# An antibody against barrier-to-autointegration factor

The surface this antibody covers on barrier-to-autointegration factor from Littorina saxatilis is a patch of helices and adjoining loops, where charged side chains lie among prolines and aromatic rings.

Target sequence: MSQSTSQSTTQKHTAFVGAPMTNQPVTAIPGIGKVLGNRLNENGYPDAPAVYGQYLKDGKDPVTFKADMKADCGANSKQQSDCHGAMKEWGDQHFH

Starting heavy-chain and light-chain variable domains: VH: EVQLVESGGGLVKPGGSLKLSCAASGFTVGKYYMSWVRQSPEKRLEWVATISRSGDGAYYPDSVKGRFTISRDNAKNTLYLQMSSLRSDDTAIYYCTREGLYPFSMDYWGQGTILTVSS VL: DIVVTQSPKFMSTSAGDRVSITCKARQDIFYFLNWYQQKPGQSPKLLIYRATNRYTGVPDRFTGSGSGTDFTLTISSVQSEDVADYFCQQGLIRPYTFGAGTKLELK

The predicted pose of the binder on its target:
């Protein structure tokens, strides 16, 4: 394995929730890679704050949010869970 | 071409009921969050209902919760607002709106349908 | 509920003037602030979304600015067709709330 900057899902999650969300691309979100990210961009999500806004719009309800991610980028159940977990933990750490 | 056309408004006595319709064309209504927004005679805008794309989520402000029900018929590409226990302060122009570009803006509005609640 | 307070309520100006309308949210709404224009006898139309982005077909004399709690709509050179009511709206958390509106008139 290269010593390059490749991130695992756990490392991606930690990096995402530990940083400000402003100006972060959708692909910074756990579960969202290049393909899903392009689909999100095409469906009106230019950046990570747009996805977080959708999470809030869904009332922080995991079922509704996961359905919206499936609809808007085709996320599978694992990708939906990773994305939802990141939204929830980011909000928990940064909003009191 | 996106169009939203409301209908079903009219004069209703307090305590009455009325169902508004919104015929959508140029897009598939089930792919968008759809909303109703009303404008009072004083020109104040108030959001009154939203339905999620799946239909499982329906959301209302406290002012209408329990009295208004948003629904849709995807086969007819039509949005509805069932209103009951109407009060004089429900008098308004009711607009059907679409949330587009980005899930937090109402990018298309219909022409509106007028509800008057009066004795 | 996130209250948004819009000012001024009324504005009378001359064609060609630069005017600004402010909208203040009681709490941080990031960039989730929209502006709508409602010309006499018409329904509202989306003018600016996400605080700064002009909707399709909106002239570049309309500029949205701000983030967080303080937002401004600026018209750099008012035209006669800009006579309208203008509304801000926060779109972060339901209930979505609108400002009370600003009526723009020409002298």
């Amino acid at each position: 394995m290269s010593q390059s900057t490749s991130q695992s899902t756990t490392q991606k999650h930690t990096a995402f929730v530990g940083a400000p969300m402003t100006n972060q691309p959708v692909t910074a979100i756990p579960g969202i890679g290049k393909v899903l990210g392009n689909r999100l961009n095409e469906n009106g999500y230019p950046d990570a704050p747009a996805v977080y806004g959708q999470y809030l719009k869904d009332g922080k309800d995991p079922v509704t949010f996961k359905a919206d991610m499936k609809a808007d980028c085709g996320a599978n159940s694992k990708q939906q869970s990773d994305c939802h977990g990141a939204m929830k933990e980011w909000g928990d750490q940064h909003f009191h | 071409e996106v169009q939203l056309v409301e209908s079903g408004g009219g004069l209703v006595k307090p305590g009455g009921s009325l169902k508004l319709s919104c015929a959508a064309s140029g897009f598939t209504v089930g792919k968008y969050y759809m909303s109703w927004v009303r404008q009072s005679p004083e020109k104040r805008l108030e959001w009154v209902a939203t339905i999620s794309r799946s239909g499982d989520g329906a959301y209302y402000p406290d002012s209408v919760k329990g009295r208004f029900t948003i629904s849709r018929d995807n086969a007819k590409n039509t949005l509805y607002l069932q209103m009951s226990s109407l009060r004089s302060d429900d008098t308004a122009i009711y607009y059907c709106t679409r949330e587009g570009l980005y899930p937090f803006s109402m990018d298309y509005w219909g022409q509106g349908t007028i509800l008057t609640v009066s004795s | 509920d996130i209250v948004v307070t819009q000012s001024p309520k009324f504005m009378s100006t001359s064609a060609g003037d630069r005017v600004s309308i402010t909208c203040k949210a009681r709490q941080d709404i990031f960039y989730f602030l929209n502006w709508y224009q409602q010309k006499p006898g018409q329904s509202p139309k989306l003018l600016i979304y996400r605080a700064t982005n002009r909707y399709t077909g909106v002239p570049d004399r309309f500029t949205g600015s701000g983030s967080g709690t303080d937002f401004t709509l600026t018209i750099s050179s008012v035209q006669s067709e800009d006579v309208a009511d203008y509304f801000c709206q926060q779109g972060l958390i339901r209930p979505y709330t609108f400002g009370a509106g600003t009526k723009l008139e020409l002298k």

All structures and effects on binding here come from computer modelling, and none is measured. Numbering runs sequentially along each chain. Each mutant is compared with the reference, the best design up to that point.

## The light chain beside target Pro46 and Phe95

What happens when R50F puts an aromatic ring in place of light-chain Arg50, which rests against target Pro46? The replacement is predicted to be neutral, and the reference stays. The ring only grazes target Pro46 and Ala50, while light-chain Leu92 and Ile93 pick up contact with target Phe95. The arginine's charge seems to matter little here.

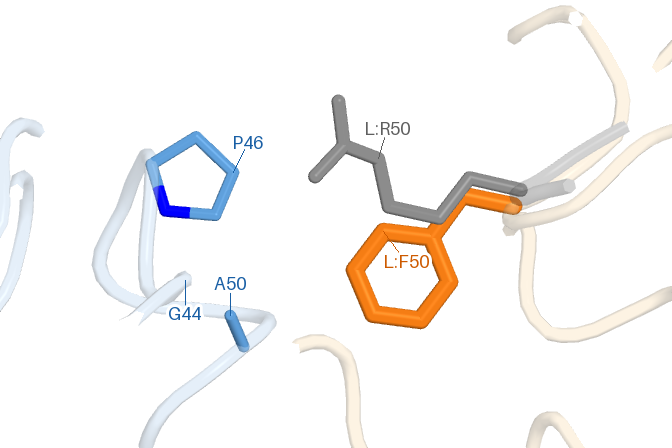
Light-chain R50F near target Gly44, Pro46 and Ala50, with the old side chain gray, the new one orange and the target's residues blue. In every panel, a dashed line is a polar contact in that particular model; the text follows the consensus of the predictions, so the two can differ.

Light-chain Phe30 lies against target Phe95, so what does adding a hydroxyl with F30Y do? Predicted binding is about the same, and the replacement is not kept. Tyr30 hydrogen-bonds to target Thr22 and contacts Trp90 and Phe95, but light-chain Tyr31 loses its bond to the target Ala50 backbone. Gain and loss may cancel.

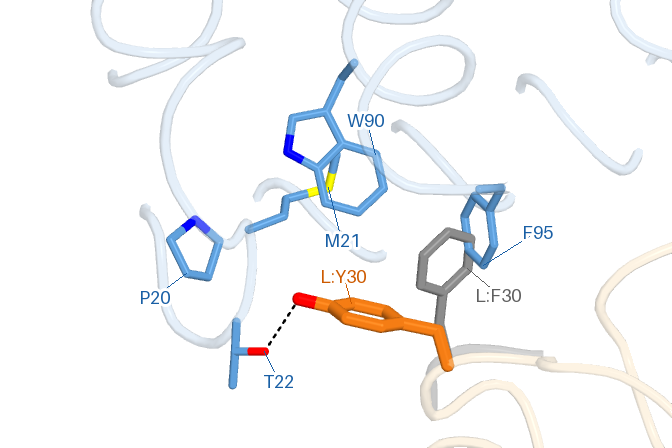
Light-chain F30Y near target Thr22, Trp90 and Phe95, with the old binder laid onto the new pose.

How does light-chain F30D fare, with a carboxylate replacing the same ring beside target Phe95? It is predicted to weaken binding. The mutant cannot be placed reliably on the target, so its contacts are unknown. A short, charged side chain is probably a poor partner for this aromatic patch.

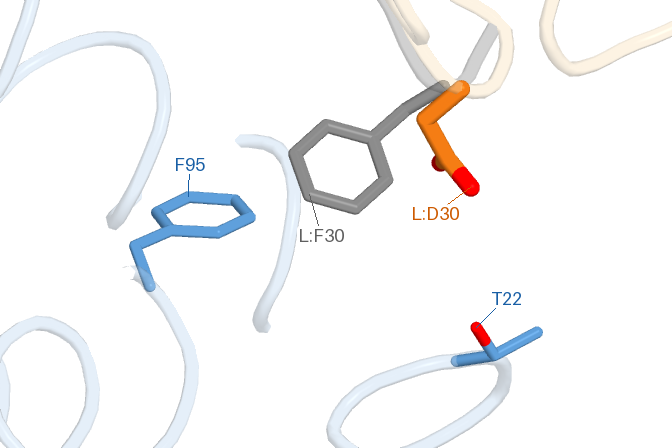
Light-chain F30D near target Thr22 and Phe95, with the mutant laid onto the reference pose.

## The heavy chain around target Lys57

Heavy-chain Glu99 lies against target Lys57 and forms a salt bridge with it. What follows if E99D shortens the acid by one carbon? This is predicted to strengthen binding, and the mutant becomes the reference. Asp99 keeps the bridge, and heavy-chain Tyr102 gains contact with target Tyr45 and Gln54, though some packing elsewhere is lost. The shorter acid may hold the lysine while letting its own loop settle differently.

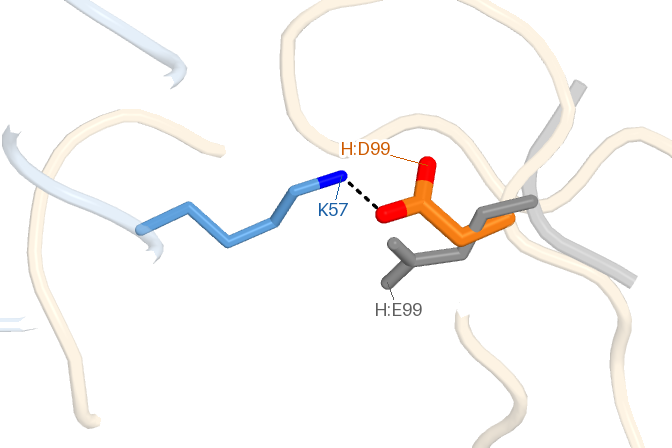
Heavy-chain E99D beside target Lys57.

What if heavy-chain D99S swaps that salt bridge partner of target Lys57 for a neutral hydroxyl? The replacement is predicted to be deleterious, so Asp99 stays. Serine still hydrogen-bonds to the lysine, which suggests that polarity alone does not make up for the negative charge.

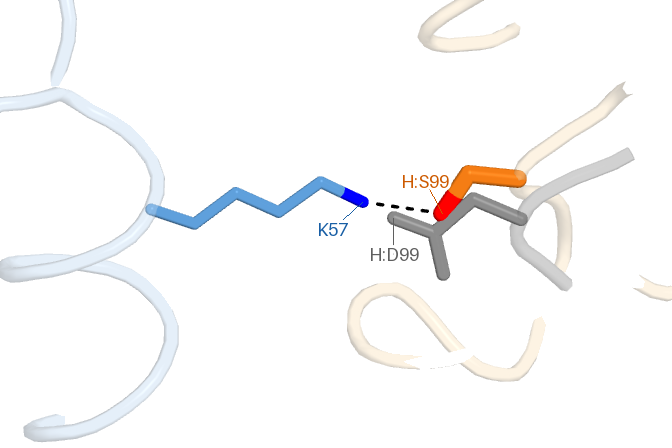
Heavy-chain D99S beside target Lys57.

Heavy-chain Tyr33 packs against target Lys57 and Asp68 and hydrogen-bonds to Asp58 and Asp68. How does arginine do here, in Y33R? It is predicted to destabilize the complex severely, and no trustworthy pose emerges. Despite the nearby acids, losing the ring and bringing a positive charge close to target Lys57 are both plausible costs.

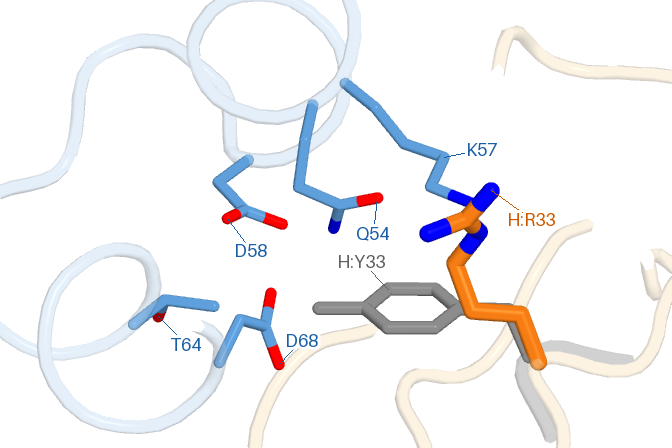
Heavy-chain Y33R near target Lys57, Asp58 and Asp68, with the mutant laid onto the reference pose.

In the reference, heavy-chain Phe104 only brushes target Lys57, so what does F104Y change? The predicted effect is neutral, and phenylalanine stays. Tyr104 hydrogen-bonds to target Gln54 and packs against Gln54 and Lys57, but heavy-chain Tyr102 loses touch with target Gly44, Tyr45 and Gln54. The two tyrosines may be competing for one surface.

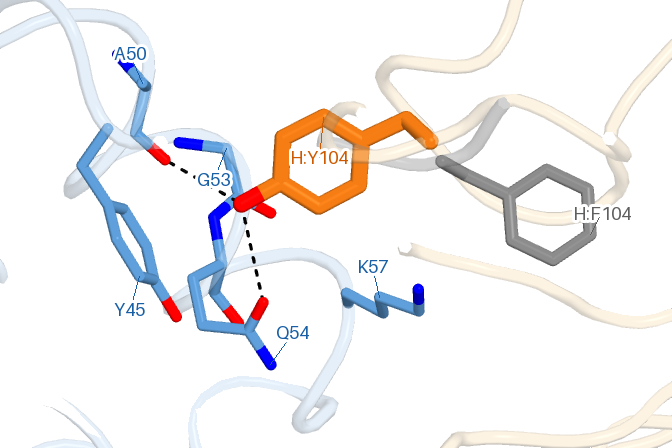
Heavy-chain F104Y near target Tyr45, Gln54 and Lys57.

## Along the target helix from Pro49 to Lys57

Light-chain Phe32 covers target Pro49, Ala50 and Gly53. What does F32R do on this stretch? It is predicted to weaken binding sharply, leaving no dependable pose. These small, uncharged residues likely suit a flat ring and offer little to compensate a buried charge.

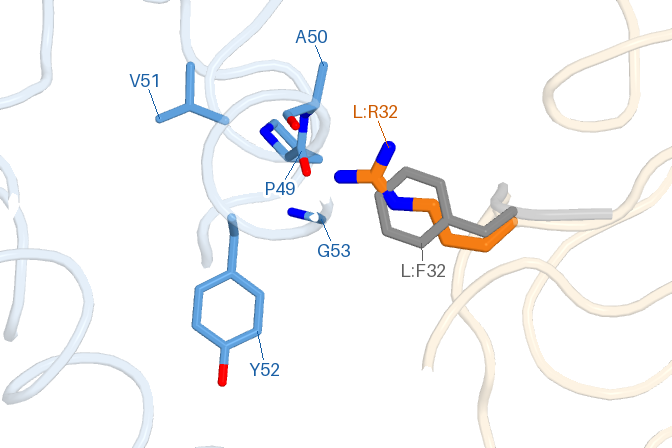
Light-chain F32R near target Pro49, Ala50 and Gly53, with the mutant laid onto the reference pose.

And if heavy-chain D99R reverses the charge that pairs with target Lys57? The prediction is strongly deleterious, and the mutant's placement is uncertain. Repulsion and extra bulk are likely causes, consistent with both acids outperforming what follows from removing the charge: aspartate leads glutamate, serine falls behind aspartate, and arginine falls far behind.

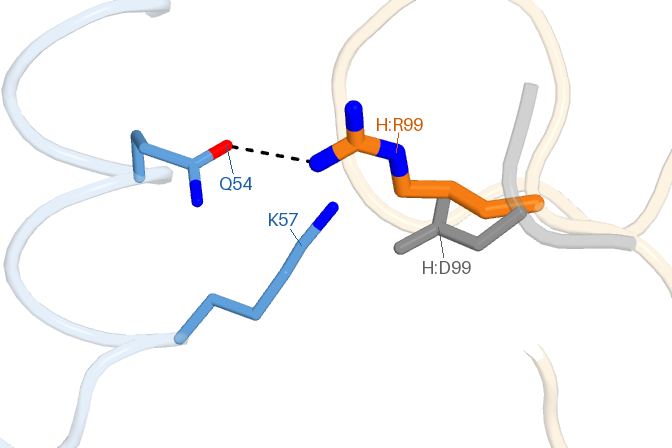
Heavy-chain D99R near target Gln54 and Lys57.

Light-chain Tyr96 makes only glancing contact with target Lys57. How does the complex respond to Y96R? Modelled binding weakens greatly. Arg96 finds no lasting contact with the target, and heavy-chain Tyr33 stops packing against target Asp68. The contacts explain little of so large an effect, though the tyrosine may support neighboring loops, or the new charge may repel the lysine.

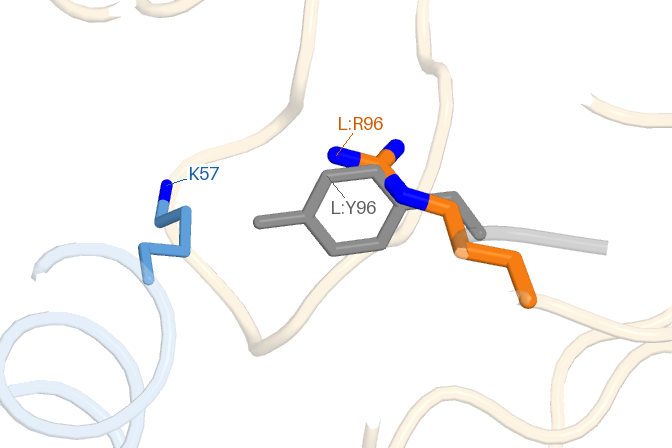
Light-chain Y96R near target Lys57.

## The flanks of the interface

Light-chain Tyr31 packs against target Asp47 and Pro49 and hydrogen-bonds to Asp47 and the Ala50 backbone. What comes of removing its hydroxyl with Y31F? This is predicted to destabilize the complex. Phe31 keeps only the Pro49 contact and the antibody shifts, forming some new contacts but breaking the salt bridge between heavy-chain Asp99 and target Lys57. The hydroxyl appears to help position the whole binder.

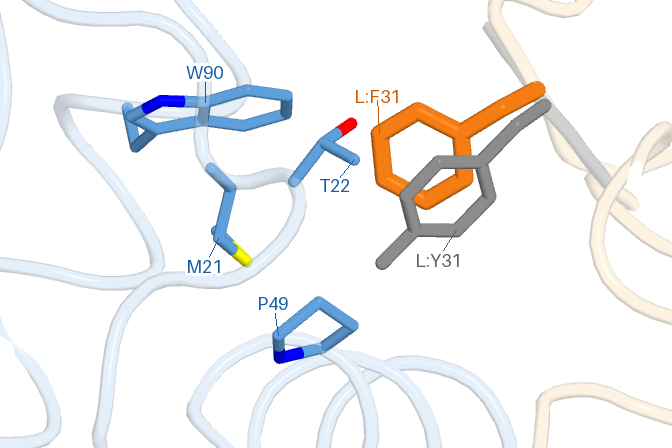
Light-chain Y31F near target Met21, Thr22, Pro49 and Trp90, with the old binder laid onto the new pose.

Heavy-chain Arg53 forms salt bridges with target Asp68 and Asp72, so what happens with the nonpolar replacement R53I? It is predicted to be neutral, and arginine stays. Ile53 has no persistent target contact and heavy-chain Tyr33 lets go of target Asp68, while light-chain Phe30 gains target Met21 and Pro49. The bridges may be worth little, or the new packing may offset their loss.

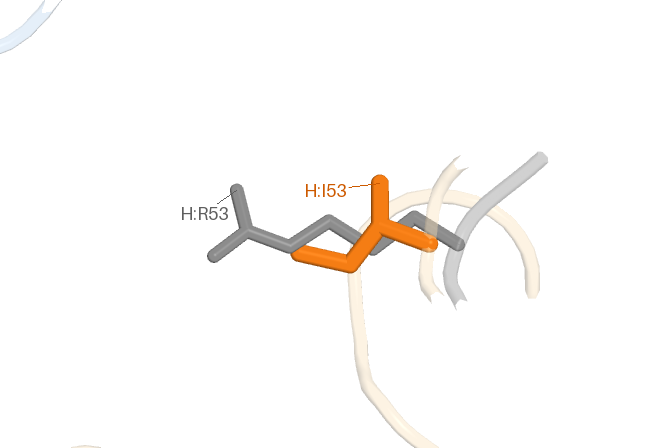
Heavy-chain R53I, with the old binder laid onto the new pose and no target residue close enough to draw.

With heavy-chain Asp99 in place, light-chain Phe30 leans on target Trp90. What does F30Y do in this setting? Again, predicted binding hardly changes, and the reference stands. Tyr30 rests on target Phe95 instead, suggesting that either ring can find an aromatic partner here.

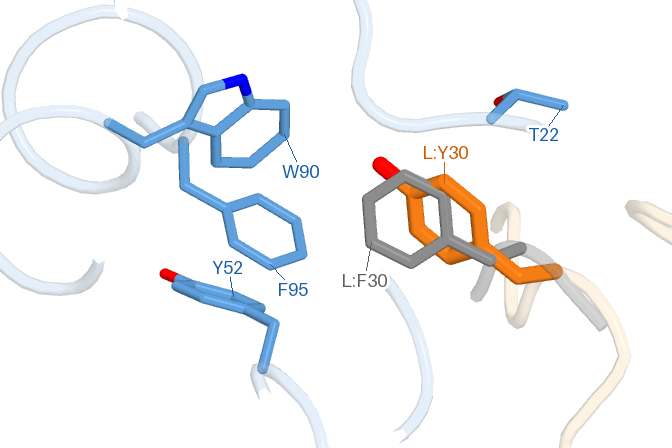
Light-chain F30Y near target Thr22, Tyr52, Trp90 and Phe95.

## The CDR3 loops at the end of the target helix

Light-chain Arg94 hydrogen-bonds to the backbone of target Lys57. What is the effect of R94K, which keeps the charge on a smaller tip? It is predicted to strengthen binding greatly, and this mutant is the new reference. Lys94 bonds to the backbones of both target Leu56 and Lys57 and packs against Lys57, while the heavy-chain Pro103 backbone also gains a bond to that residue. A compact ammonium group may fit the exposed carbonyls at the helix end better than arginine's broad guanidinium.

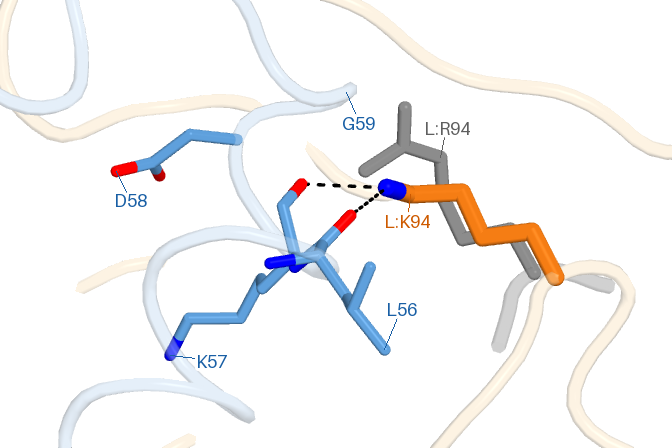
Light-chain R94K near target Leu56, Lys57, Asp58 and Gly59.

Heavy-chain Tyr102 now touches target Asn43, Gly44, Tyr45 and Gln54 and hydrogen-bonds to Asp72. What happens when Y102G removes the side chain? The replacement is predicted to be beneficial and joins the reference. The Gly102 backbone hydrogen-bonds to target Lys57, while heavy-chain Pro103 loses its own bond to that lysine and its contact with target Gly53. Glycine's flexibility may let the loop meet the lysine with less strain, although the contacts alone do not explain the gain.

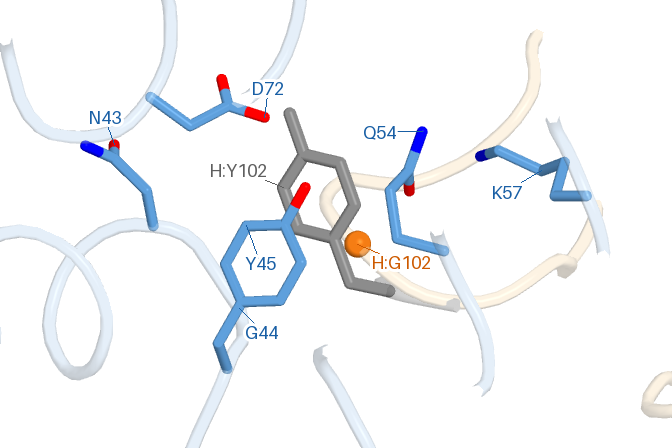
Heavy-chain Y102G near target Asn43, Gly44, Tyr45, Gln54, Lys57 and Asp72.

Light-chain Ile93 sits against target Phe95, so what does proline do there, in I93P? It is predicted to be highly deleterious. Pro93 contacts target Leu56 instead, and neighboring light-chain Lys94 loses both backbone bonds and its packing. Proline's rigid backbone probably steers the lysine away from the helix end.

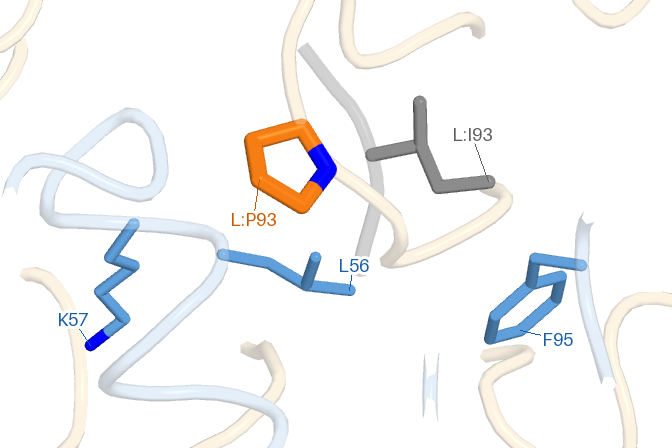
Light-chain I93P near target Leu56, Lys57 and Phe95.

## The light chain beside target Asp47

Light-chain Tyr31 still engages target Asp47, Pro49 and the Ala50 backbone. How does a small, branched side chain fare, in Y31V? The complex is predicted to be strongly destabilized. Val31 makes no stable target contact, and light-chain Ile93 and Lys94 lose packing too. Read alongside Y31F, this suggests that both the hydroxyl and the ring's reach matter.

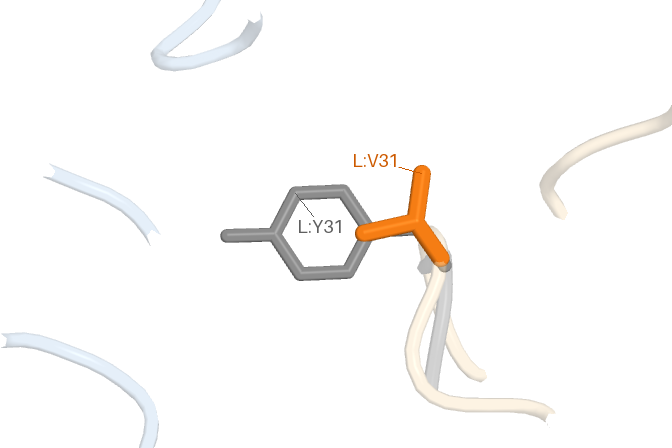
Light-chain Y31V, with the old binder laid onto the new pose and no target residue close enough to draw.

## What this surface asks of a binder

The best design carries heavy-chain E99D and Y102G and light-chain R94K. It is predicted to bind far better than the starting antibody, and its interface is modelled with confidence.

Final sequences: VH: EVQLVESGGGLVKPGGSLKLSCAASGFTVGKYYMSWVRQSPEKRLEWVATISRSGDGAYYPDSVKGRFTISRDNAKNTLYLQMSSLRSDDTAIYYCTRDGLGPFSMDYWGQGTILTVSS VL: DIVVTQSPKFMSTSAGDRVSITCKARQDIFYFLNWYQQKPGQSPKLLIYRATNRYTGVPDRFTGSGSGTDFTLTISSVQSEDVADYFCQQGLIKPYTFGAGTKLELK

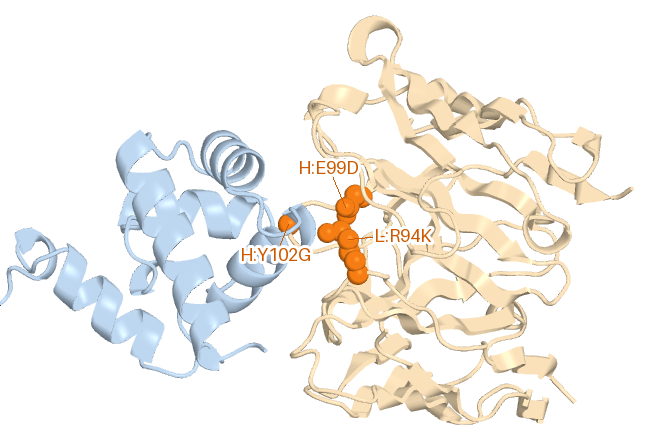
The whole final complex, with the target pale blue, the binder pale orange and the side chains that differ from the start as orange spheres.

The predictions favor an interface built around target Lys57. Its side chain is best served by a short acid at heavy-chain 99, a tyrosine alongside at heavy-chain 33 and a backbone hydrogen bond from glycine at heavy-chain 102. The target backbone at Leu56 and Lys57 favors lysine at light-chain 94.

Further along the helix, the predictions favor tyrosine at light-chain 31 for target Asp47, Pro49 and Ala50, and phenylalanine at light-chain 32 over target Pro49, Ala50 and Gly53. Either phenylalanine or tyrosine serves at light-chain 30 and heavy-chain 104, while light-chain 50 and heavy-chain 53 tolerate the nonpolar replacements tried.

The predictions argue against arginine at heavy-chain 33 or 99 and light-chain 32 or 96, aspartate at light-chain 30 and proline at light-chain 93. They also disfavor giving up the charge of heavy-chain Asp99 or the hydroxyl of light-chain Tyr31.